Antibody design against a DUF2249 protein

The target is a DUF2249 domain-containing protein from Propionibacteriales, possibly a single domain of it.

Target sequence: MATQLNLAKAPARHGGCGCGCGDASDATPELLASSLPKVVRHGAIIGGLTSMKPGQKVVLVVDHDPLPLLTQLNRVAPDALDLAYLERGPELFRLEFTRR

The binder is an antibody Fv with heavy and light chains, starting as: VH: EVQLVESGGGLVQPGGSLRLSCAASGFTLSDYIMHWVRQAPGKGLEWVASIWTVWNVTSYADSVKGRFTISADTSKNTAYLQMNSLRAEDTAVYYCARDVASDDYGYHAFEYWGQGTLVTVSS VL: DIQMTQSPSSLSASVGDRVTITCRASQSIRNAVAWYQQKPGKAPKLLIYSASTLQSGVPSRFSGSRSGTDFTLTISSLQPEDFATYYCQQTFIPSATFGQGTKVEIK

This is the structural model for those sequences.
């Protein structure tokens, strides 16, 4: 196995610094909706969320409450995901999905 | 065809409790965001609480946080508002309302309303 | 925290008048505004959502518009059944704040 990358033996890259983001390797991945082209955005998000393995998580980051997406997710994949809002606007909405 | 019928209002002393019901027909309640909105006598509308049962997502106005609990029973197609530690300023007609299913921009709008149930908090 | 400042609080008008009611949001909310009509003793009725979209069954004399954070409900030719109280509502975040209302009275 290569040094590094998950390389447990590499020099410490972080510690108890004032930068919690240095320890963010365990943080739930974020998916910025704005990074996806509008023409495929809705389908790509649904496809990605429903393709996660049980227990996997992702945080969807959007600039509005994504009610159409949530309505369609309930229709096409009922009971497939758990949702928790981590941030509820007004600037950003952060929705944590967990695959059941 | 879509109908919402509130019940459970009445006279209660300060510090008391009531549970309001919103019986829904013509749609599956858990698929929609349901709201409670109140209107004190001679006053404007004040949003109170919301629930989207399929996602287990709730929200509350600051004026009722910690005292009121919104819930739903999908087997009865009914939403509830449990009101504890009632105060005189909670006196109002309480409406339940159903949000729109969706729009292109994900904006809320309260499409259907019940006729309301009166809660009077007075000693 | 998003405040909706509705004006005027009341107005008097005659049948056939053009009536304009405004709401100002305390910050950008895009088109997330709904307008409601309420008659005494009745529940509110949705007129307009998404700032300018007319709800099904609402007469075309009602219209909504937006300029920045300023939102307008217009009744182009007031009818006898339009004497009521009107409310705007921000619908961008879960704390769905209403304006204080505008009572439209017969002159």
């Amino acid at each position: 196995m290569a040094t590094q990358l998950n390389l447990a033996k590499a020099p410490a890259r972080h510690g108890g610094c004032g930068c919690g983001c240095g320890d963010a390797s365990d943080a739930t991945p974020e998916l910025l909706a704005s990074s996806l082209p509008k023409v495929v955005r809705h389908g790509a998000i649904i496809g990605g969320l429903t393709s996660m393995k049980p227990g996997q998580k992702v945080v969807l980051v959007v600039d509005h409450d994504p009610l159409p997406l949530l309505t369609q997710l309930n229709r096409v994949a009922p009971d497939a995901l758990d949702l928790a809002y981590l941030e509820r606007g007004p600037e950003l909405f952060r929705l944590e999905f967990t695959r059941r | 065809e879509v109908q919402l019928v509130e019940s459970g209002g009445g006279l209660v002393q300060p510090g008391g409790s009531l549970r309001l019901s919103c019986a829904a027909s013509g749609f599956t309640l858990s698929d929609y965001i349901m709201h409670w909105v109140r209107q004190a006598p001679g006053k404007g509308l004040e949003w109170v609480a919301s629930i989207w049962t399929v996602w287990n997502v709730t929200s509350y106005a600051d004026s009722v946080k910690g005292r009121f609990t919104i819930s739903a029973d999908t087997s009865k197609n009914t939403a509830y508002l449990q009101m504890n530690s009632l105060r005189a300023e909670d006196t109002a007609v309480y409406y339940c309302a159903r949000d729109v299913a969706s729009d292109d921009y994900g904006y809320h709008a309260f499409e259907y309303w019940g006729q309301g149930t009166l809660v009077t908090v007075s000693s | 925290d998003i405040q909706m400042t509705q004006s005027p609080s009341s107005l008097s008008a005659s049948v056939g008048d053009r009536v304009t009611i405004t709401c100002r949001a305390s910050q950008s909310i895009r088109n997330a505004v709904a307008w409601y009509q309420q008659k005494p003793g009745k529940a509110p009725k949705l007129l307009i959502y998404s700032a300018s979209t007319l709800q099904s069954g609402v007469p075309s004399r009602f219209s909504g518009s937006r300029s920045g954070t300023d939102f307008t409900l217009t009744i182009s030719s007031l009818q006898p059944e339009d004497f009521a109280t009107y409310y705007c509502q921000q619908t961008f975040i879960p704390s769905a704040t209403f304006g204080q209302g505008t009572k439209v009275e017969i002159k």

Numbering runs sequentially along each chain. The target site spans a helix from Leu67 to Arg75, neighbouring strands carrying Leu81, Leu83, Tyr85, Phe93 and Phe97, and loops around Asp63 and Pro90. All structures and binding effects here, however plausible, are computed rather than measured.

Each variant is made from and compared with the template, the best design so far. Binder residues are marked heavy or light.

1. Does binding go down after changing heavy Trp52 to Asn? Prediction: yes, sharply. In CDR-H2, the tryptophan rests against Leu70 and Thr71 of the target helix. With asparagine, no reliable pose emerges, suggesting that a small polar group cannot replace the broad ring on this partly nonpolar surface. The template stays.

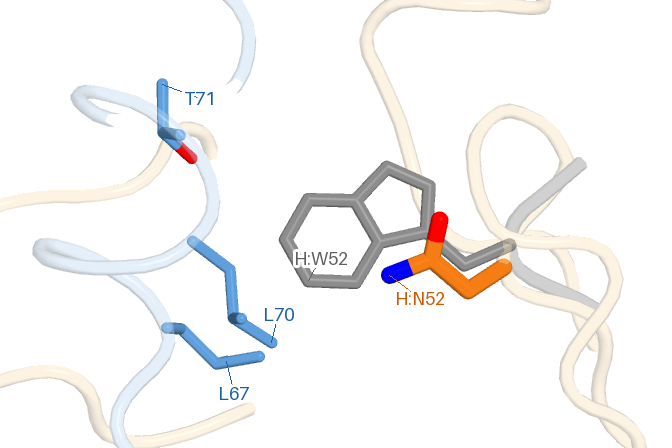
Heavy Trp52 to Asn, with the old side chain gray, the new one orange, and target Leu67, Leu70 and Thr71 blue. Each close-up shows one of several predicted models, with close polar atoms joined by dashes; the text goes by what most predictions agree on, which may be fewer bonds.

2. Is heavy Val57 to Arg bad news for binding? Prediction: no, it is about neutral. This CDR-H2 valine touches target Leu83 and Tyr85. Arginine gives up Leu83 but hydrogen-bonds to Tyr85 and forms a salt bridge with target Asp65. The polar gains may simply offset lost packing, and valine remains.

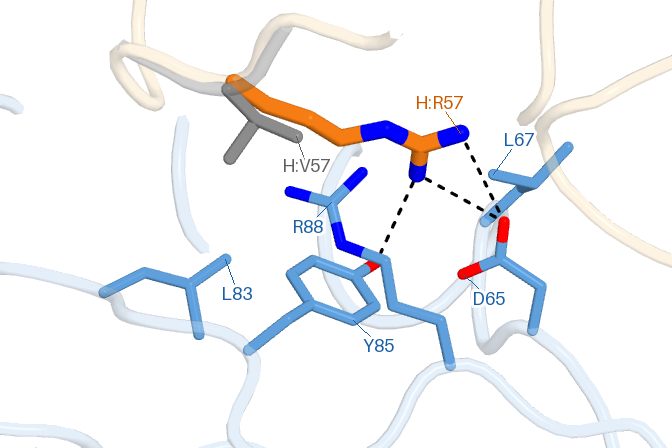
Heavy Val57 to Arg, with target Asp65, Leu83, Tyr85 and Arg88.

3. Is binding up, down or flat after heavy Trp55 to Met? Prediction: far down. This CDR-H2 tryptophan nestles among target Leu70, Leu73, Asn74, Leu81, Leu83 and Phe97, and hydrogen-bonds to the Leu70 backbone. Methionine yields no dependable pose and is dropped. Although nonpolar, it probably lacks the bulk and flat shape to fill this pocket.

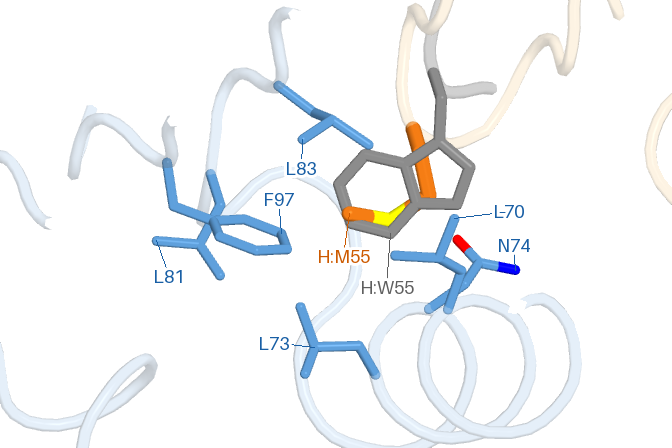
Heavy Trp55 to Met, with target Leu70, Leu73, Asn74, Leu81, Leu83 and Phe97.

4. What is the verdict on heavy Trp52 to Phe, heavy Asp103 to Lys and light Pro94 to Asp? Prediction: very unfavourable for binding. Phenylalanine keeps target Leu70 but loses Thr71, and heavy position 103 has no lasting contact either way. Light Asp94 turns packing against target Arg88 into a salt bridge, which does not rescue the set. The smaller ring is a suspect, but no change is isolated.

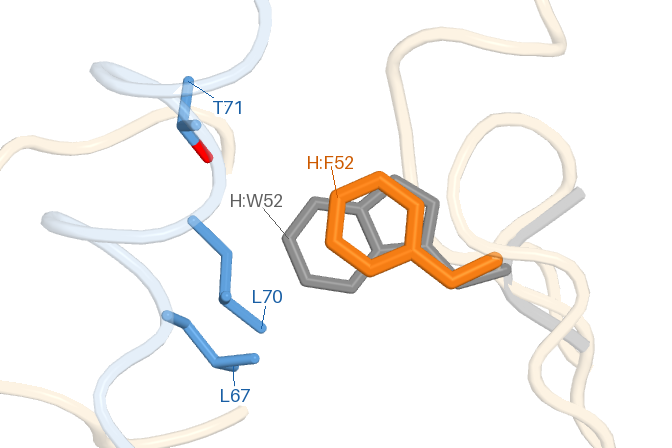
Heavy Trp52 to Phe, with target Leu67, Leu70 and Thr71.

5. Does heavy Tyr105 to Lys help, hurt or leave binding alone? Prediction: it is roughly neutral. This CDR-H3 tyrosine has no stable hold on the target, and lysine only grazes target His64. There seems little to gain or lose here, and the template stands.

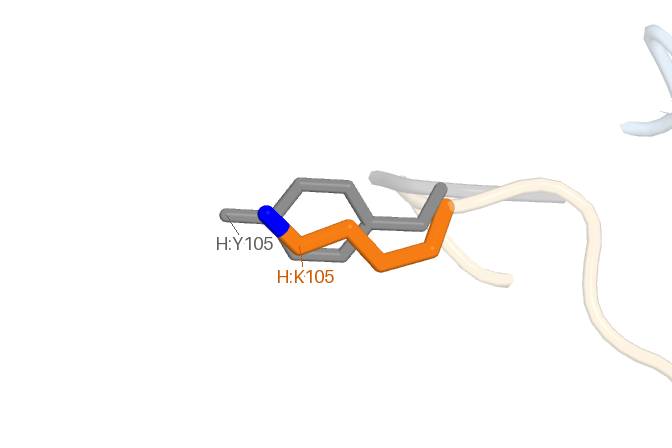
Heavy Tyr105 to Lys, with no target residue near enough to draw.

6. Does binding fall with heavy Trp52 to Tyr, heavy Trp55 to Met and heavy Asp103 to Leu? Prediction: yes, steeply. Both tryptophans that meet target Leu70 are gone, and the antibody has no credible placement. Heavy Met55 is very damaging alone, so this discarded variant says little about the other changes.

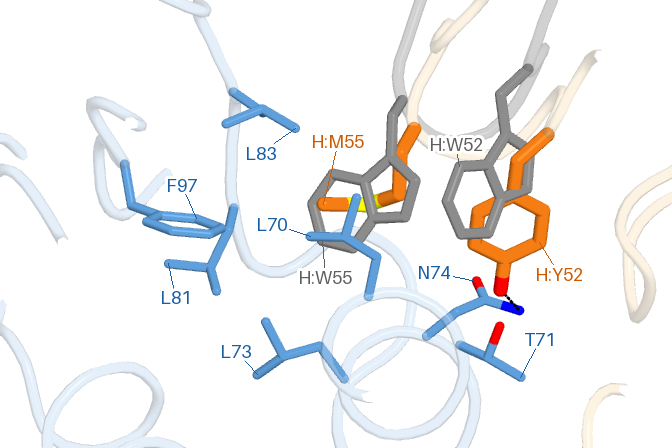
Heavy Trp55 to Met and Trp52 to Tyr, with target Leu70, Thr71, Leu73, Asn74 and Phe97.

7. Is light Pro94 to Met bad news? Prediction: no, good news, as binding rises. The CDR-L3 proline leans on target Arg88, whereas methionine makes no persistent contact. Elsewhere, heavy His108 gains a hydrogen bond to target Asp65 and heavy Trp52 loses target Thr71. Removing a rigid proline may let the loops settle differently. This variant becomes the template.

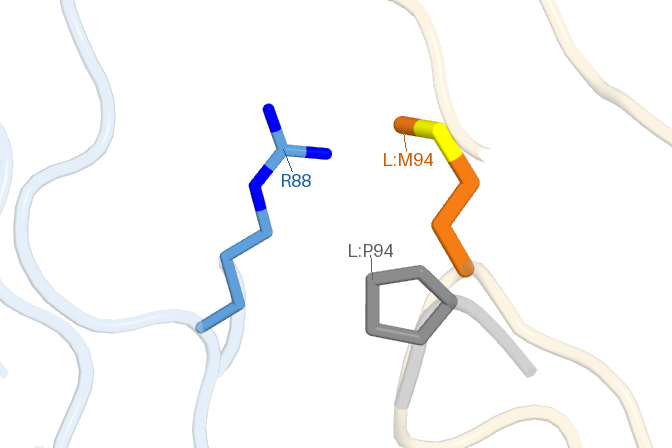
Light Pro94 to Met, with target Arg88.

8. Is binding up, down or flat with light Arg30 to Lys? Prediction: essentially flat. Both side chains reach from CDR-L1 to form a salt bridge with target Asp63, so either positive group appears to serve. Arginine stays.

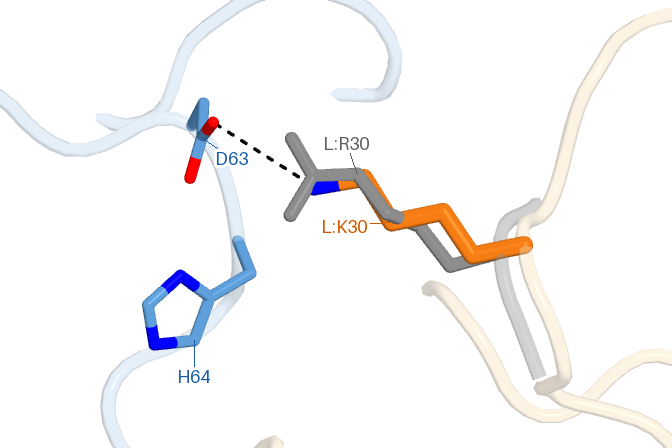
Light Arg30 to Lys, with target Asp63 and His64.

9. What verdict does heavy Thr58 to Ile earn? Prediction: neutral, with binding about level. This CDR-H2 position hydrogen-bonds to target Arg88 through its own backbone, which isoleucine does too. That probably explains why the side chain matters little. Threonine is kept.

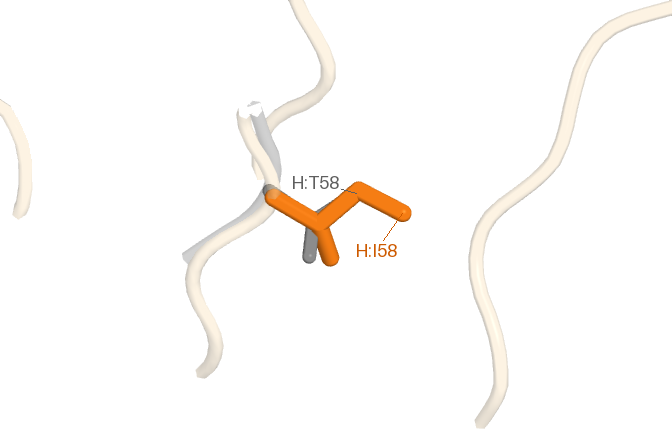
Heavy Thr58 to Ile, with no target residue close enough to show.

10. Do heavy Trp55 to Leu, heavy Ser59 to Arg and light Arg30 to Val help or hurt? Prediction: they hurt binding badly. No trustworthy pose remains. The set removes the pocket-filling ring and the charge paired with target Asp63, and puts a positive residue where serine skims target Arg88. Any of these could contribute, and none is kept.

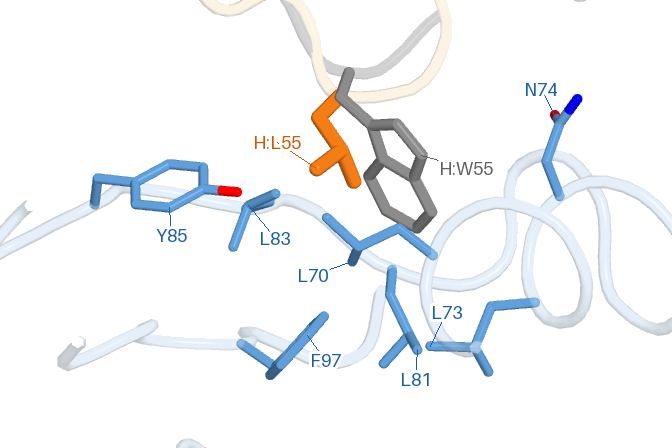
Heavy Trp55 to Leu, laid onto the earlier design's pose, with target Leu70, Leu73, Leu81, Leu83 and Phe97.

11. Does binding drop after heavy Asp31 to Asn, heavy Gly106 to Pro and light Ala96 to Gly? Prediction: no, it goes up instead. In CDR-H1, asparagine preserves the hydrogen bond to target Asn74. Proline, like glycine, only brushes target Asp65, Leu67 and Pro68, while light position 96 still has no steady contact. Heavy His108 loses its bond to target Asp65. The contacts do not explain the gain, though altered loop flexibility might. All three changes enter the template.

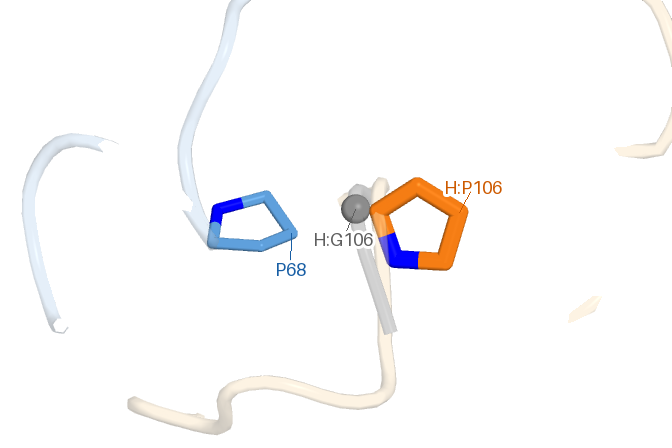
Heavy Gly106 to Pro, with target Pro68.

12. Are heavy Asn31 to Asp, light Met94 to Pro and light Gly96 to Ala bad news? Prediction: yes, binding suffers. These reversions leave only heavy Pro106 from the accepted changes. The hydrogen bond to target Asn74 persists and packing on target Arg88 returns, while light Ile2 leaves target Pro90. Heavy Pro106 alone evidently cannot sustain the gains, so the template holds.

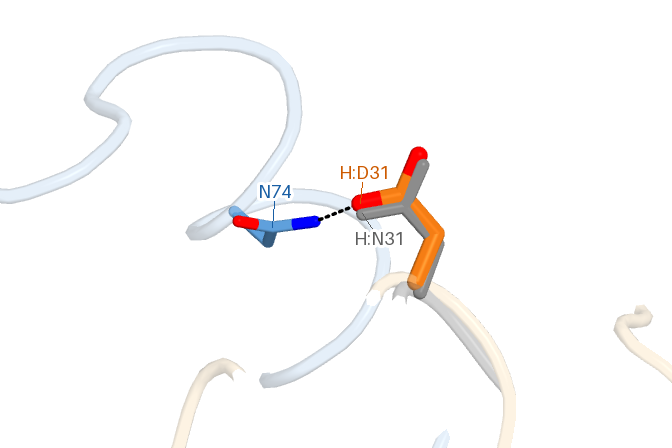
Heavy Asn31 to Asp, with target Asn74.

13. Is binding up, down or flat after heavy Trp52 to Asn, light Phe92 to Pro and light Ile93 to Thr? Prediction: a long way down. Asparagine scarcely reaches target Leu70. In CDR-L3, phenylalanine covers target His64, Pro90 and Phe93, and isoleucine the latter two. Proline retains only Pro90, and threonine only Phe93. Heavy Asn52 is costly by itself, so the light chain's share is unclear. The set is dropped.

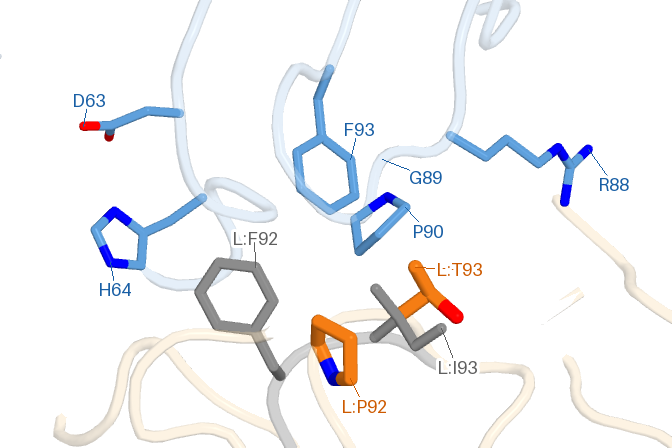
Light Phe92 to Pro and Ile93 to Thr, with target His64, Pro90 and Phe93.

14. What is the verdict on heavy Pro106 to Val, light Phe92 to Lys and light Ile93 to Leu? Prediction: unfavourable, as binding declines. Valine stays at the fringe, and leucine preserves isoleucine's contacts. Lysine trades aromatic packing for a hydrogen bond to the target Pro90 backbone, plausibly a poor exchange on a nonpolar patch, though it is not tested alone. The template is unchanged.

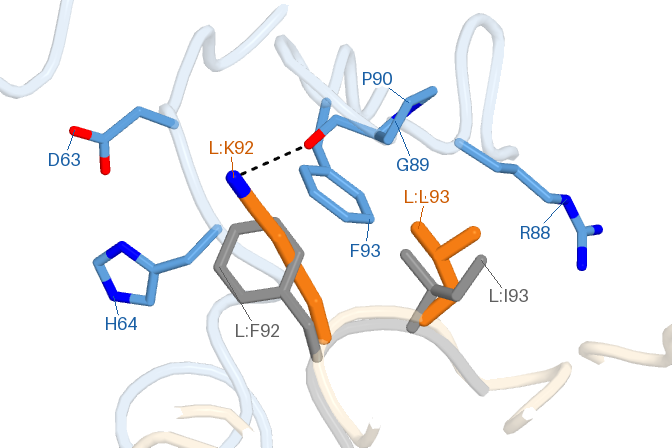
Light Phe92 to Lys and Ile93 to Leu, with target His64, Gly89, Pro90 and Phe93.

15. Does heavy Tyr105 to Val help or hurt? Prediction: neither, to any clear degree. Tyrosine now skims target Pro68, and valine skims both Leu67 and Pro68. As with lysine, the position looks tolerant because it is peripheral. Tyrosine remains.

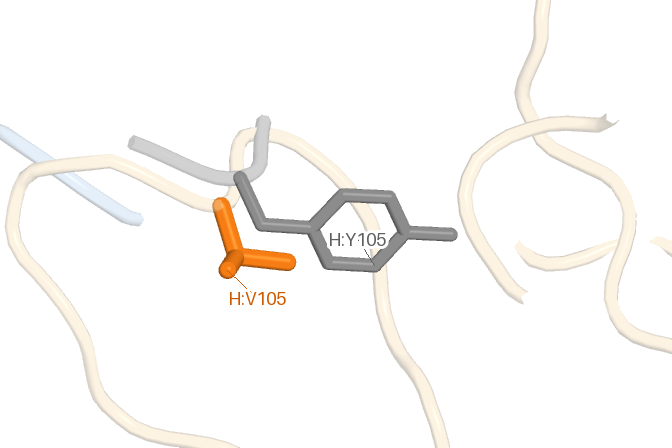
Heavy Tyr105 to Val, with no target residue within drawing range.

16. Does binding go down with heavy Asn31 to Asp, heavy Ser102 to Thr and light Phe92 to Gly? Prediction: yes, by a lot. Threonine gains packing on target Leu67 and a hydrogen bond to Thr71. However, aspartate loses target Asn74 here, and glycine leaves the patch around target Pro90 largely uncovered. The losses seem to outweigh the gains, and the variant is set aside.

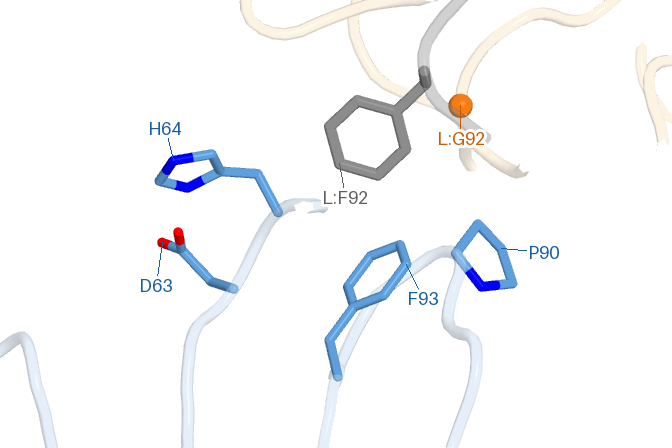
Light Phe92 to Gly, with target Asp63, His64, Pro90 and Phe93.

17. Are heavy Asn31 to Leu, light Arg30 to Phe and light Phe92 to Leu bad news? Prediction: yes, binding weakens. Heavy Leu31 touches target Asn74 without hydrogen-bonding, light Phe30 forfeits the salt bridge to target Asp63, and light Leu92 hardly reaches target Pro90. Nonpolar groups probably suit the polar partners poorly, but the effects cannot be separated. The template stays.

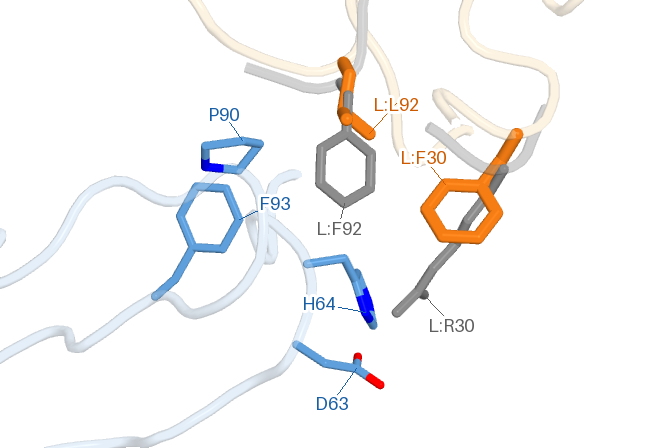
Light Phe92 to Leu and Arg30 to Phe, with target Asp63, His64, Pro90 and Phe93.

18. Is binding up, down or flat after heavy Trp52 to Met, heavy Tyr107 to Arg and heavy His108 to Tyr? Prediction: strongly down. All three new residues lie against target Leu67. Methionine also reaches target Leu70 and Tyr85, and tyrosine hydrogen-bonds to target Asp65. Meanwhile, heavy Asn31 and Trp55 lose target Asn74, and the salt bridge that heavy Asp103 makes with target Arg75 in this template breaks. The new contacts may come at the cost of the grip farther along the helix. These changes are not kept.

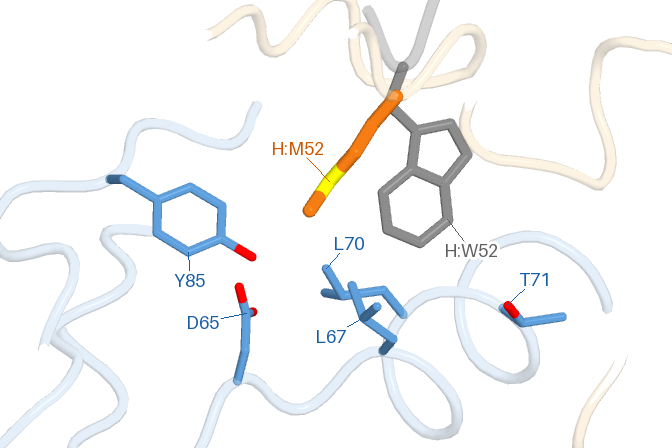
Heavy Trp52 to Met, with target Asp65, Leu67, Leu70, Thr71 and Tyr85.

The best design overall is variant 11, which carries heavy Asp31 to Asn, heavy Gly106 to Pro, light Pro94 to Met and light Ala96 to Gly. It has a confidently modelled interface and is predicted to bind better than the start.

Final sequence: VH: EVQLVESGGGLVQPGGSLRLSCAASGFTLSNYIMHWVRQAPGKGLEWVASIWTVWNVTSYADSVKGRFTISADTSKNTAYLQMNSLRAEDTAVYYCARDVASDDYPYHAFEYWGQGTLVTVSS VL: DIQMTQSPSSLSASVGDRVTITCRASQSIRNAVAWYQQKPGKAPKLLIYSASTLQSGVPSRFSGSRSGTDFTLTISSLQPEDFATYYCQQTFIMSGTFGQGTKVEIK

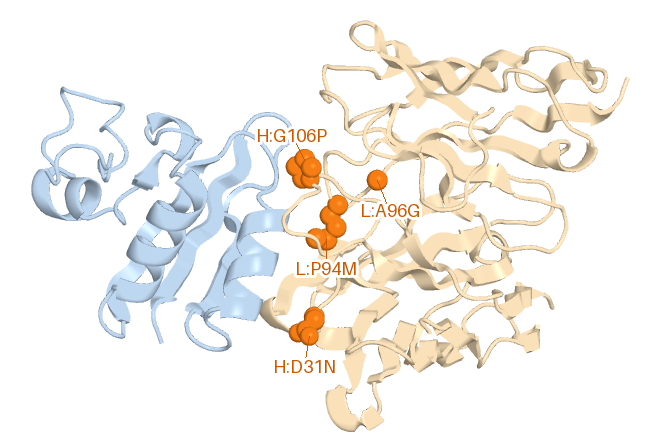
The final complex, with the target pale blue, the binder pale orange and side chains that differ from the start as orange spheres.

For this target, the predictions favor tryptophan at heavy 55, filling the nonpolar pocket by target Leu70, Leu83 and Phe97, and another at heavy 52 against Leu70. They also lean toward an aromatic ring at light 92 and a nonpolar neighbour at light 93 over target Pro90 and Phe93, although these positions change only in combinations.

Around that core, the preferred models have a positive residue at light 30 for target Asp63, a hydrogen-bonding residue at heavy 31 for target Asn74, and aspartate at heavy 103 for target Arg75. Methionine is favored over proline at light 94, while heavy 57, 58 and 105 tolerate the changes tried. Avoid replacing either tryptophan or shrinking light Phe92, and do not assume that an extra salt bridge or hydrogen bond will improve predicted binding.